The target is a bacterial four helix bundle protein: MKFGYEDLDVWNKAVDFAVQVIETVERISTGRKHYRLLEQIESCTTSVSMNLAEGKGRYSKKEFIQYCYIARGSLYETMTLLVIFQRINWISESEYAKLESSGKEIAAMIIGLIKSLKRS

The starting nanobody, numbered sequentially rather than by an antibody scheme: QLQLVESGGGLVQAGGSLRLSCTASGSTLWMGWFRQGPGKEREFVASIFVFSGRIYYVDSVKGRFTISRDNAKNTLYLQMNSLKSEDTAVYYCAAVYMSGGKLYLHWGKGTRVTVSS

Predicted starting complex, target first:
């Protein structure tokens, strides 16, 4: 059964992911000229869990699915910024690999949730 | 492999305008511009997330530069107005794309912009 229980699990993992991302990027020392790029990743990563929670609060299955797609979009935007940060040496390969692994797990859970909602 | 083809650089007088283009050979998740001035490190200029349309600028170019994208042509544009000598740099197109479930960052070869006083 892929209903409320699964929704809570993916939301919790998205919250943990956001904390991991924020803690990782807080260690970046780029000076003030790239502040906007760091703000972008903090916004994107928190939007994952926020959109899952918003969707869960909707009574319409169709609306919930739409918020799941938005959450996955925010996740991919977060992963995009992480790959950029790794390639410009703001975060290490090992830091990126841990975050990439978490991101892939969350993406798979969101996809599974969408499929479950379409069947029910 | 993704290909990025840049164009539109050149010599321009201060206060003038240029439009840079970057065409991608395939689908991307994110496209952006970086620049590297003489004796400086490469710095972020502007970017767009392809699906959300979310746009970001470095503070020094806000109000003067406009990023946009033609989805049908996979082409990223940077309209640069009110150019200053400080904008002199090699401008690099960058894109993030997915292949085999993994994300890759690819850089263009760059196009030179020279702003004369």
């Amino acid at each position: 059964m892929k209903f409320g229980y699964e929704d809570l699990d993916v939301w919790n993992k998205a919250v943990d992911f956001a904390v991991q991302v924020i803690e990782t990027v807080e260690r970046i020392s780029t000076g003030r000229k790239h502040y906007r790029l760091l703000e972008q990743i903090e916004s994107c990563t928190t939007s994952v869990s926020m959109n899952l929670a918003e969707g869960k609060g909707r009574y319409s299955k169709k609306e919930f699915i739409q918020y799941c797609y938005i959450a996955r979009g925010s996740l991919y935007e977060t992963m995009t910024l992480l790959v950029i940060f790794q390639r410009i040496n703001w975060i290490s390969e090992s830091e990126y690999a841990k975050l990439e692994s978490s991101g892939k797990e969350i993406a798979a859970m969101i996809i599974g949730l969408i499929k479950s909602l379409k069947r029910s | 492999q993704l290909q990025l083809v840049e164009s539109g650089g050149g010599l321009v007088q201060a206060g003038g305008s240029l439009r840079l283009s970057c065409t991608a050979s395939g689908s991307t998740l994110w496209m952006g511009w970086f620049r590297q001035g003489p004796g400086k490190e490469r710095e972020f200029v502007a970017s767009i997330f392809v699906f959300s349309g979310r746009i970001y600028y470095v503070d020094s170019v806000k109000g003067r530069f406009t990023i946009s994208r033609d989805n049908a042509k996979n082409t990223l544009y940077l309209q640069m107005n009110s150019l200053k000598s400080e904008d002199t740099a090699v401008y690099y197109c960058a894109a993030v794309y997915m292949s085999g479930g993994k994300l890759y960052l690819h850089w263009g070869k760059g196009t030179r912009v020279t702003v004369s006083s």

Every structure and binding outcome described here came from computation, not from experiment.

The first variant carried Leu105Gln, which in the model left the binder far worse at binding the target. Leu105 had rested against Ile84 and Arg87 on a target helix, and with glutamine there the binder could not be placed reliably. Putting a polar amide where a hydrocarbon had covered Ile84 was probably costly.

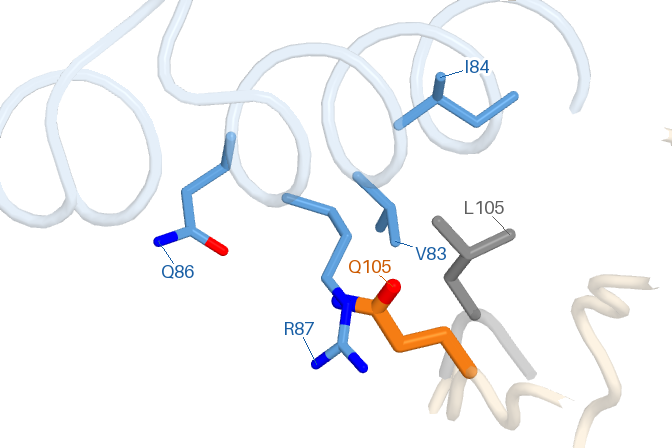
Leu105Gln beside target Val83, Ile84, Gln86 and Arg87, with the old side chain gray, the new one orange and target residues blue. Throughout, dashed lines are the polar contacts of just the one model drawn; only those that persist from model to model count as bonds in the text.

Ser52His, also made on the starting design, seemed to hurt predicted binding. The binder's serine had hydrogen-bonded to target Glu77, while the histidine variant gave no trustworthy arrangement. Histidine can donate a hydrogen bond too, but its ring may have been too bulky to do so from the same spot.

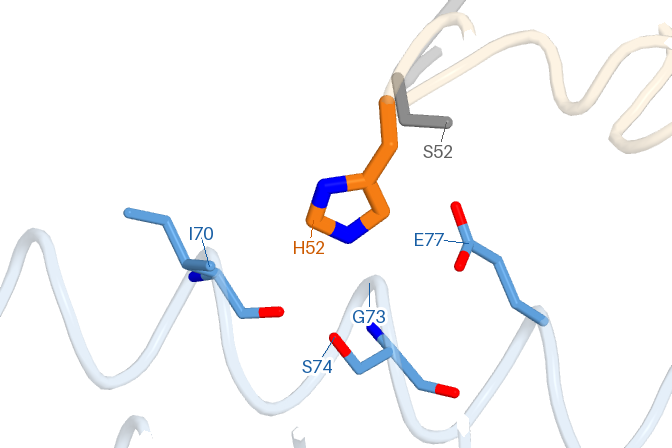
Ser52His with target Ile70, Gly73, Ser74 and Glu77.

With Phe49Asn in place, the binder was predicted to fall far short of its parent, the best design so far. Phe49 had lain across target Cys44, Glu77, Thr80 and Leu81, spanning two helices. The variant's docking was uncertain, and a short, polar asparagine presumably could not cover the surface that the ring had buried.

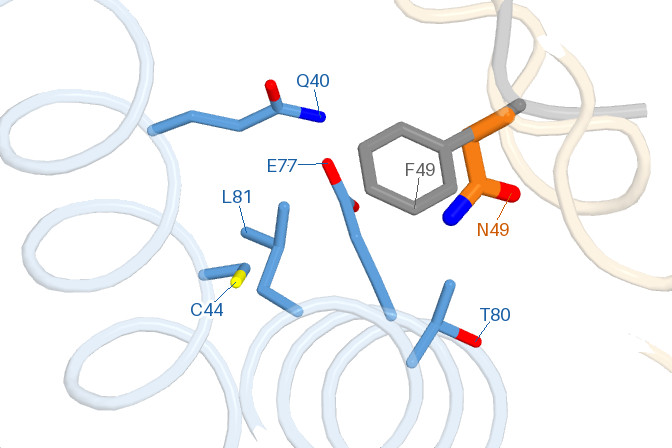
Phe49Asn among target Gln40, Cys44, Glu77, Thr80 and Leu81.

With Val96Ile, the binder was expected to bind much less tightly. Its valine had nestled against target Thr80, Val83 and Ile84, and no convincing complex emerged with isoleucine. The replacement adds just a methylene and keeps the hydrophobic character, which suggests there was little spare room.

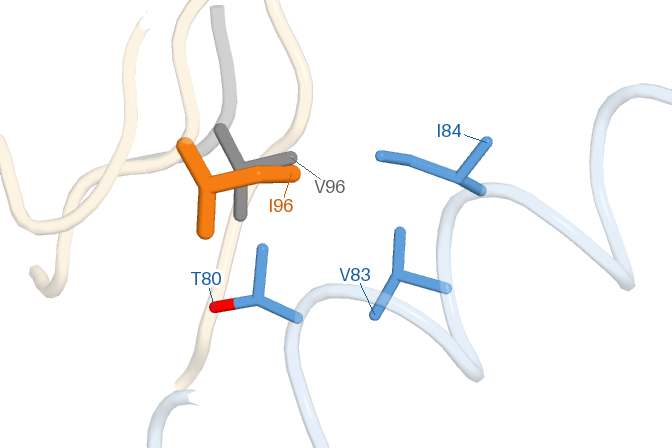
Val96Ile next to target Thr80, Val83 and Ile84.

Introduced into the starting binder, Phe51Arg was an improvement for predicted binding. Neither side chain at position 51 held a persistent contact with the target, so local contacts did not explain the gain. Elsewhere, binder Phe49 now reached target Gln40, and binder Trp107 met target Ile88, perhaps through a small shift in seating. This variant became the parent.

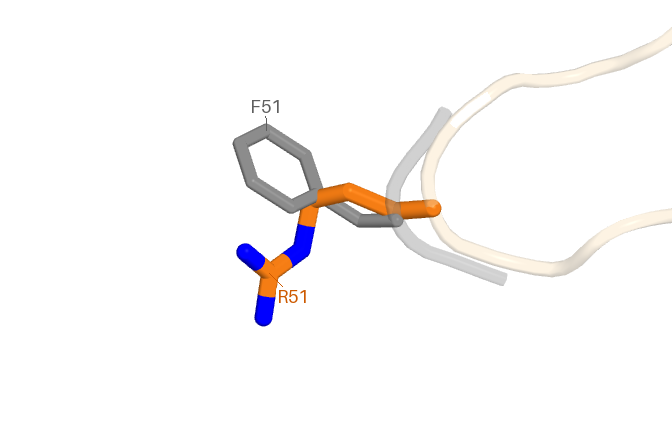
Phe51Arg, with no target residue near enough to draw.

In the model, Phe49His left this new parent far worse at binding. The binder's phenylalanine had touched target Gln40, Glu77, Thr80 and Leu81, whereas histidine yielded no dependable placement. Keeping a flat ring was apparently insufficient when that ring was smaller and more polar.

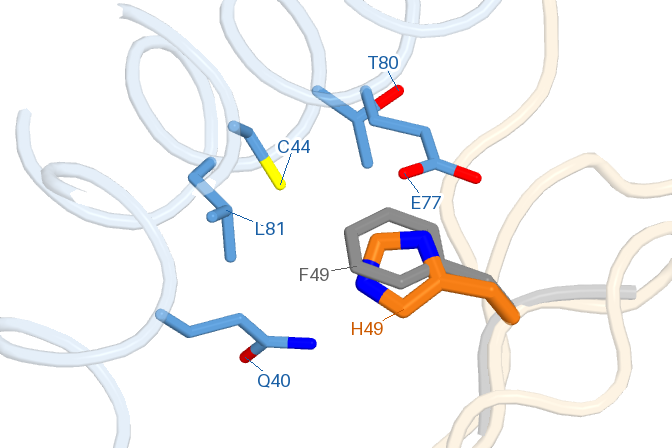
Phe49His laid onto the earlier design's pose, with target Gln40, Cys44, Glu77, Thr80 and Leu81.

Leu103His seemed to hurt predicted binding badly. Binder Leu103 had leaned on target Met79, and the variant could not be docked with confidence. Methionine offers a flexible, largely nonpolar surface, which likely suited leucine better than a polar imidazole.

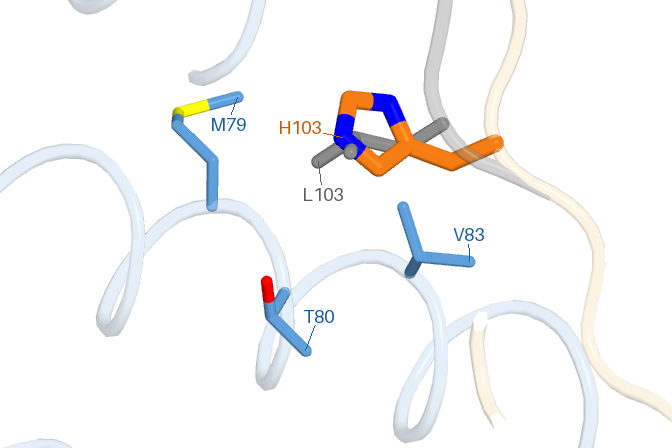
Leu103His near target Met79, Thr80 and Val83.

With Phe49Tyr in place, the modelled binder underperformed the parent by a wide margin. The ring's seat against target Gln40, Glu77, Thr80 and Leu81 gave way to an ill-defined complex. Tyrosine adds only a hydroxyl, so, taken with asparagine and histidine, it suggested a site that favored both the shape and the nonpolar character of phenylalanine.

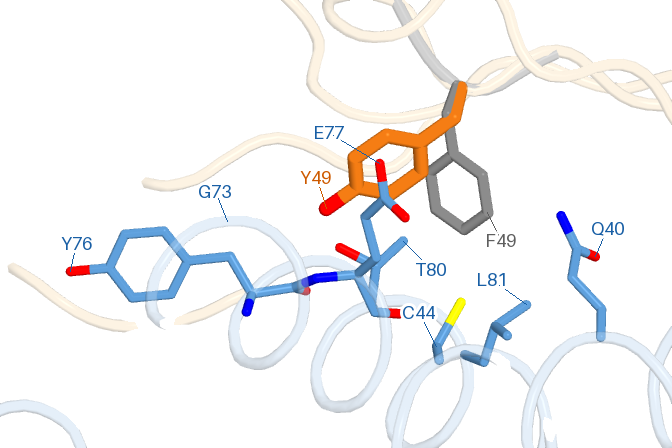
Phe49Tyr superposed on the earlier design's pose, amid target residues including Gln40, Tyr76, Glu77, Thr80 and Leu81.

With Arg54Ser, the binder was expected to bind much more tightly. Arg54 had formed a salt bridge with target Glu77, and the serine instead hydrogen-bonded to target Gln40. Binder Tyr56 moved off Gln40 to lie against target His34 and Arg36, making a hydrogen bond to His34, while binder Trp107 lost target Ile88. Glu77 was not left unpaired, since binder Arg51 bridged to it in this design. Removing the long side chain may have let its neighbors settle more favorably. The variant, carrying Phe51Arg and Arg54Ser, became the parent.

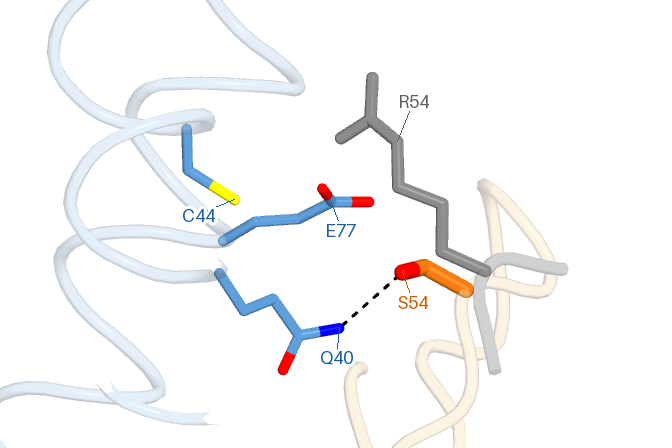
Arg54Ser with target Gln40, Cys44 and Glu77.

Introduced into that binder, Tyr56Asn was a large setback for computed binding. The tyrosine had hydrogen-bonded to target His34 and spread over His34, Arg36 and Leu37. Asparagine touched target Arg36 and Gln40, hydrogen-bonding to the Arg36 backbone and to Gln40. Binder Asp59 and Trp107 picked up target Arg36 and Ile88 respectively, but binder Val58 lost His34. The new polar contacts apparently did not repay the loss of the broad ring and the hold on His34.

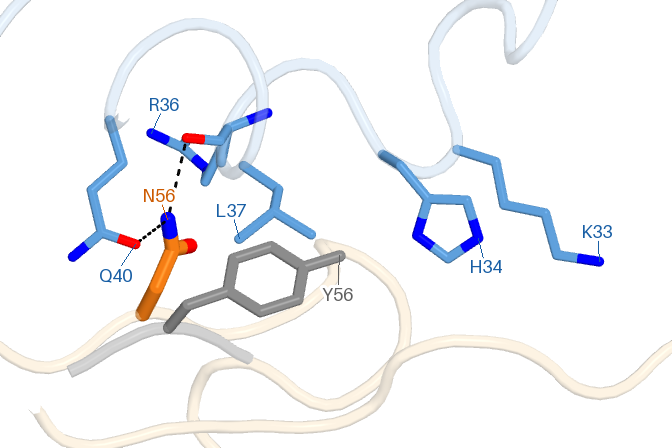
Tyr56Asn alongside target Lys33, His34, Arg36, Leu37 and Gln40.

In the model, Tyr56Gln left the binder much poorer at binding. Glutamine merely rested against target Gln40, giving up the tyrosine's contacts with His34, Arg36 and Leu37. Binder Phe44 gained a backbone hydrogen bond with target His34, and binder Asp59 met and hydrogen-bonded to target Tyr35. Meanwhile binder Val58 and Met98 parted from target His34 and Tyr76 respectively. The longer amide, like the shorter one, seemed to rearrange the interface without replacing the aromatic surface.

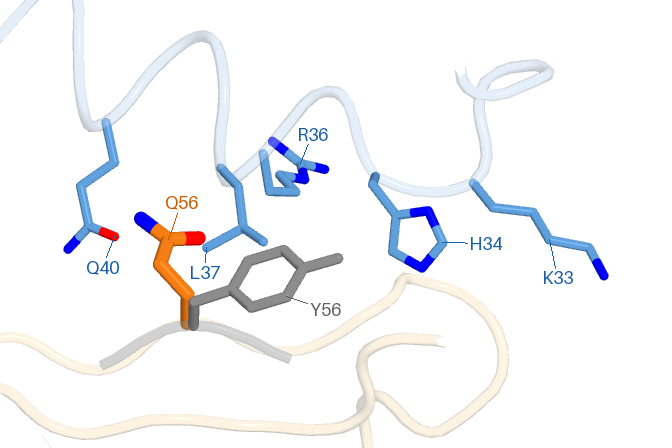
Tyr56Gln alongside target Lys33, His34, Arg36, Leu37 and Gln40.

Phe49His, tried again now that the parent had Ser54, seemed to hurt predicted binding severely. Where the phenyl ring had sat against target Gln40, Glu77, Thr80 and Leu81, histidine once more produced no credible complex. The preference for phenylalanine thus held in both backgrounds.

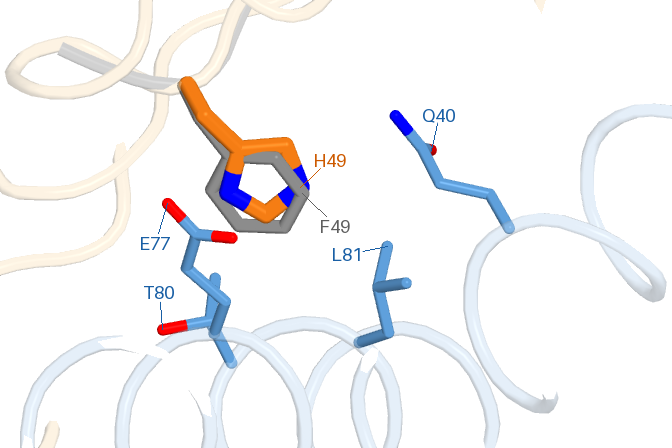
Phe49His overlaid on the earlier design's pose, with target Gln40, Glu77, Thr80 and Leu81.

With Ser54Glu in place, the binder was predicted to trail far behind the parent. Serine had supplied a hydrogen bond to target Gln40, and the glutamate variant's position was unresolved. Glutamate restored bulk and could have brought negative charge near target Glu77, so crowding and repulsion were both plausible.

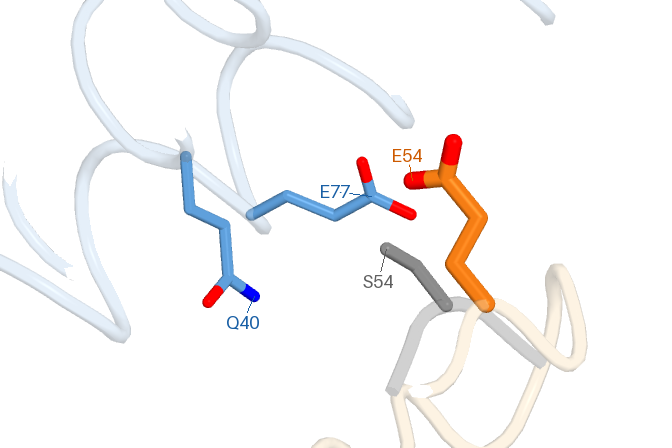
Ser54Glu with target Gln40 and Glu77.

With Ser54Thr, the binder was expected to bind far less tightly. Threonine kept a hydroxyl yet lost the hydrogen bond to target Gln40 and made no lasting contact of its own. Binder Trp107 regained target Ile88, which did not compensate. The branching methyl may have prevented the hydroxyl from pointing as serine's did.

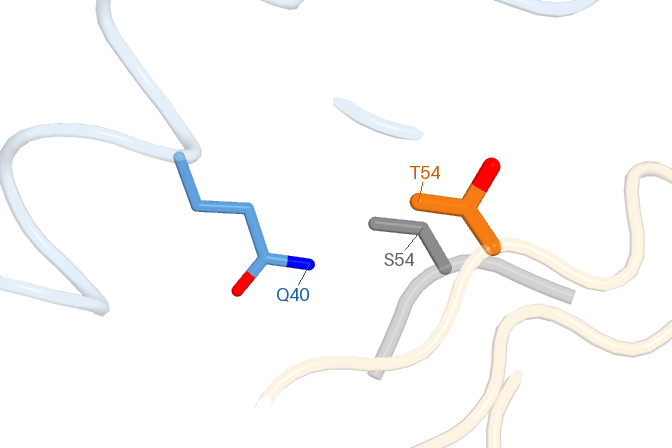
Ser54Thr near target Gln40.

Introduced into the same parent, Trp30Asn was a major setback for predicted binding. The binder's tryptophan had covered target Thr80 and Ile84, a helical turn apart, and with asparagine no reliable binding mode was found. A small amide probably left too much of that nonpolar patch uncovered.

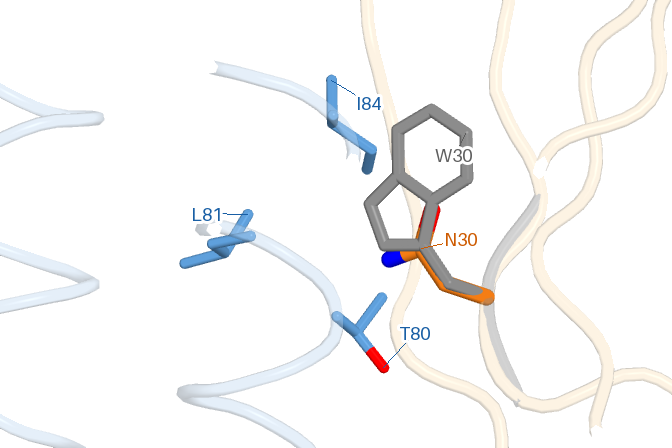
Trp30Asn laid onto the earlier design's pose, with target Thr80, Leu81 and Ile84.

In the model, Trp30Phe left the binder far worse at binding. Phenylalanine still touched target Thr80 and Ile84, but binder Tyr56 abandoned target His34 and Arg36, losing its hydrogen bond to His34, and instead lay against and bonded to target Gln40. The full size of the indole may have been needed to seat the binder so that Tyr56 could reach His34.

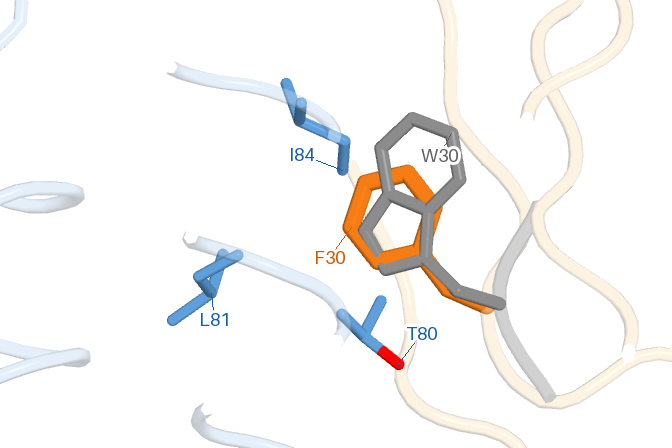
Trp30Phe against target Thr80, Leu81 and Ile84.

Leu103Trp seemed roughly neutral for predicted binding. The binder's leucine had contacted target Met79, and tryptophan extended that to Tyr76 and Val83. Given the histidine result, the position appeared to need a sizeable hydrophobic surface while gaining nothing from further bulk. The parent kept leucine.

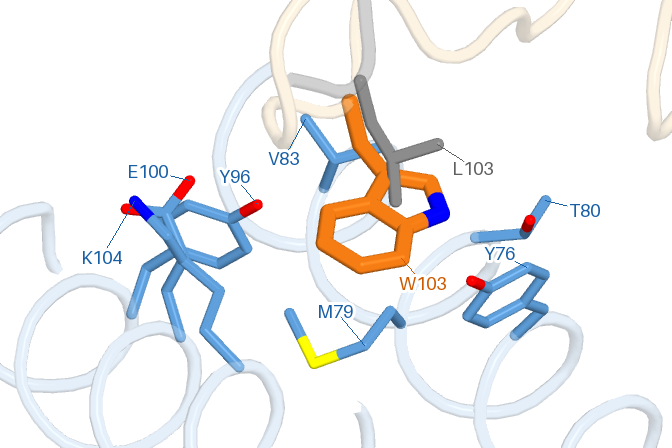
Leu103Trp with nearby target residues, including Tyr76, Met79, Thr80 and Val83.

With Arg51Ile in place, the binder was predicted to roughly match the parent. Arg51 had touched target Gly73 and formed a salt bridge with Glu77, whereas isoleucine had no consistent partner. Binder Trp107 gained target Ile88, and binder Tyr56 lost its packing against target His34. The salt bridge therefore seemed dispensable, and the earlier gain at position 51 may have owed more to removing phenylalanine than to adding charge. Arginine was retained.

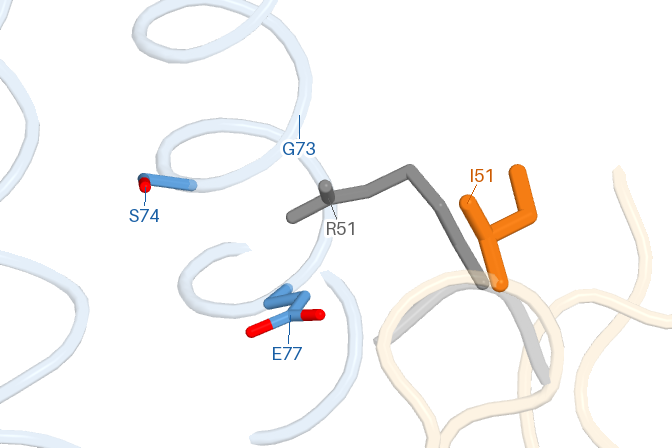
Arg51Ile beside target Gly73, Ser74 and Glu77.

With Ser54Tyr, the binder was expected to bind much more weakly. The ring lay against target Gln40 without the serine's hydrogen bond, and binder Arg51 lost target Gly73 and Glu77. Since Arg51Ile had shed those contacts at no evident cost, the likelier trouble was at position 54 itself, where every larger side chain tried had fared far worse than serine.

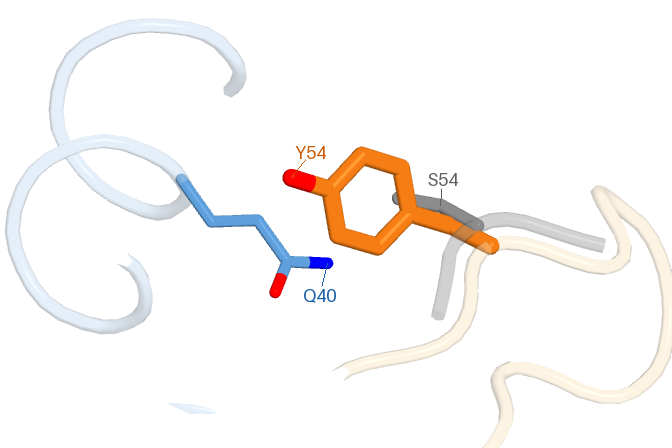
Ser54Tyr next to target Gln40.

The best design overall carried Phe51Arg and Arg54Ser, had a confidently modelled interface and was predicted to bind far better than the start: QLQLVESGGGLVQAGGSLRLSCTASGSTLWMGWFRQGPGKEREFVASIFVRSGSIYYVDSVKGRFTISRDNAKNTLYLQMNSLKSEDTAVYYCAAVYMSGGKLYLHWGKGTRVTVSS

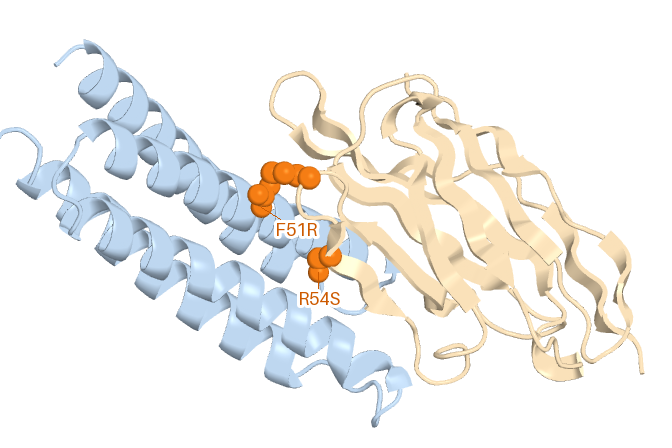
The whole final complex, with the target pale blue, the binder pale orange and the side chains from Phe51Arg and Arg54Ser as orange spheres.

The predictions favored a binder that laid closely fitted hydrophobic side chains along the target helix from Tyr76 to Ile88. On the binder, that meant phenylalanine at 49, the large indole of Trp30, a compact valine at 96 and a nonpolar leucine at 105, with either leucine or tryptophan at 103. Around that core they favored small serines at binder positions 52 and 54, hydrogen-bonding to target Glu77 and Gln40 respectively, and an aromatic Tyr56 against target His34, Arg36 and Leu37. At binder position 51, arginine beat phenylalanine, and isoleucine later served about as well as arginine.

They argued against polar replacements in the binder's hydrophobic patch, amides in place of Tyr56, and side chains larger than serine at 54, even one offering a salt bridge. They also warned against assuming that a conservative replacement is safe on this target, since Val96Ile, Phe49Tyr, Ser54Thr and Trp30Phe each carried a large predicted cost.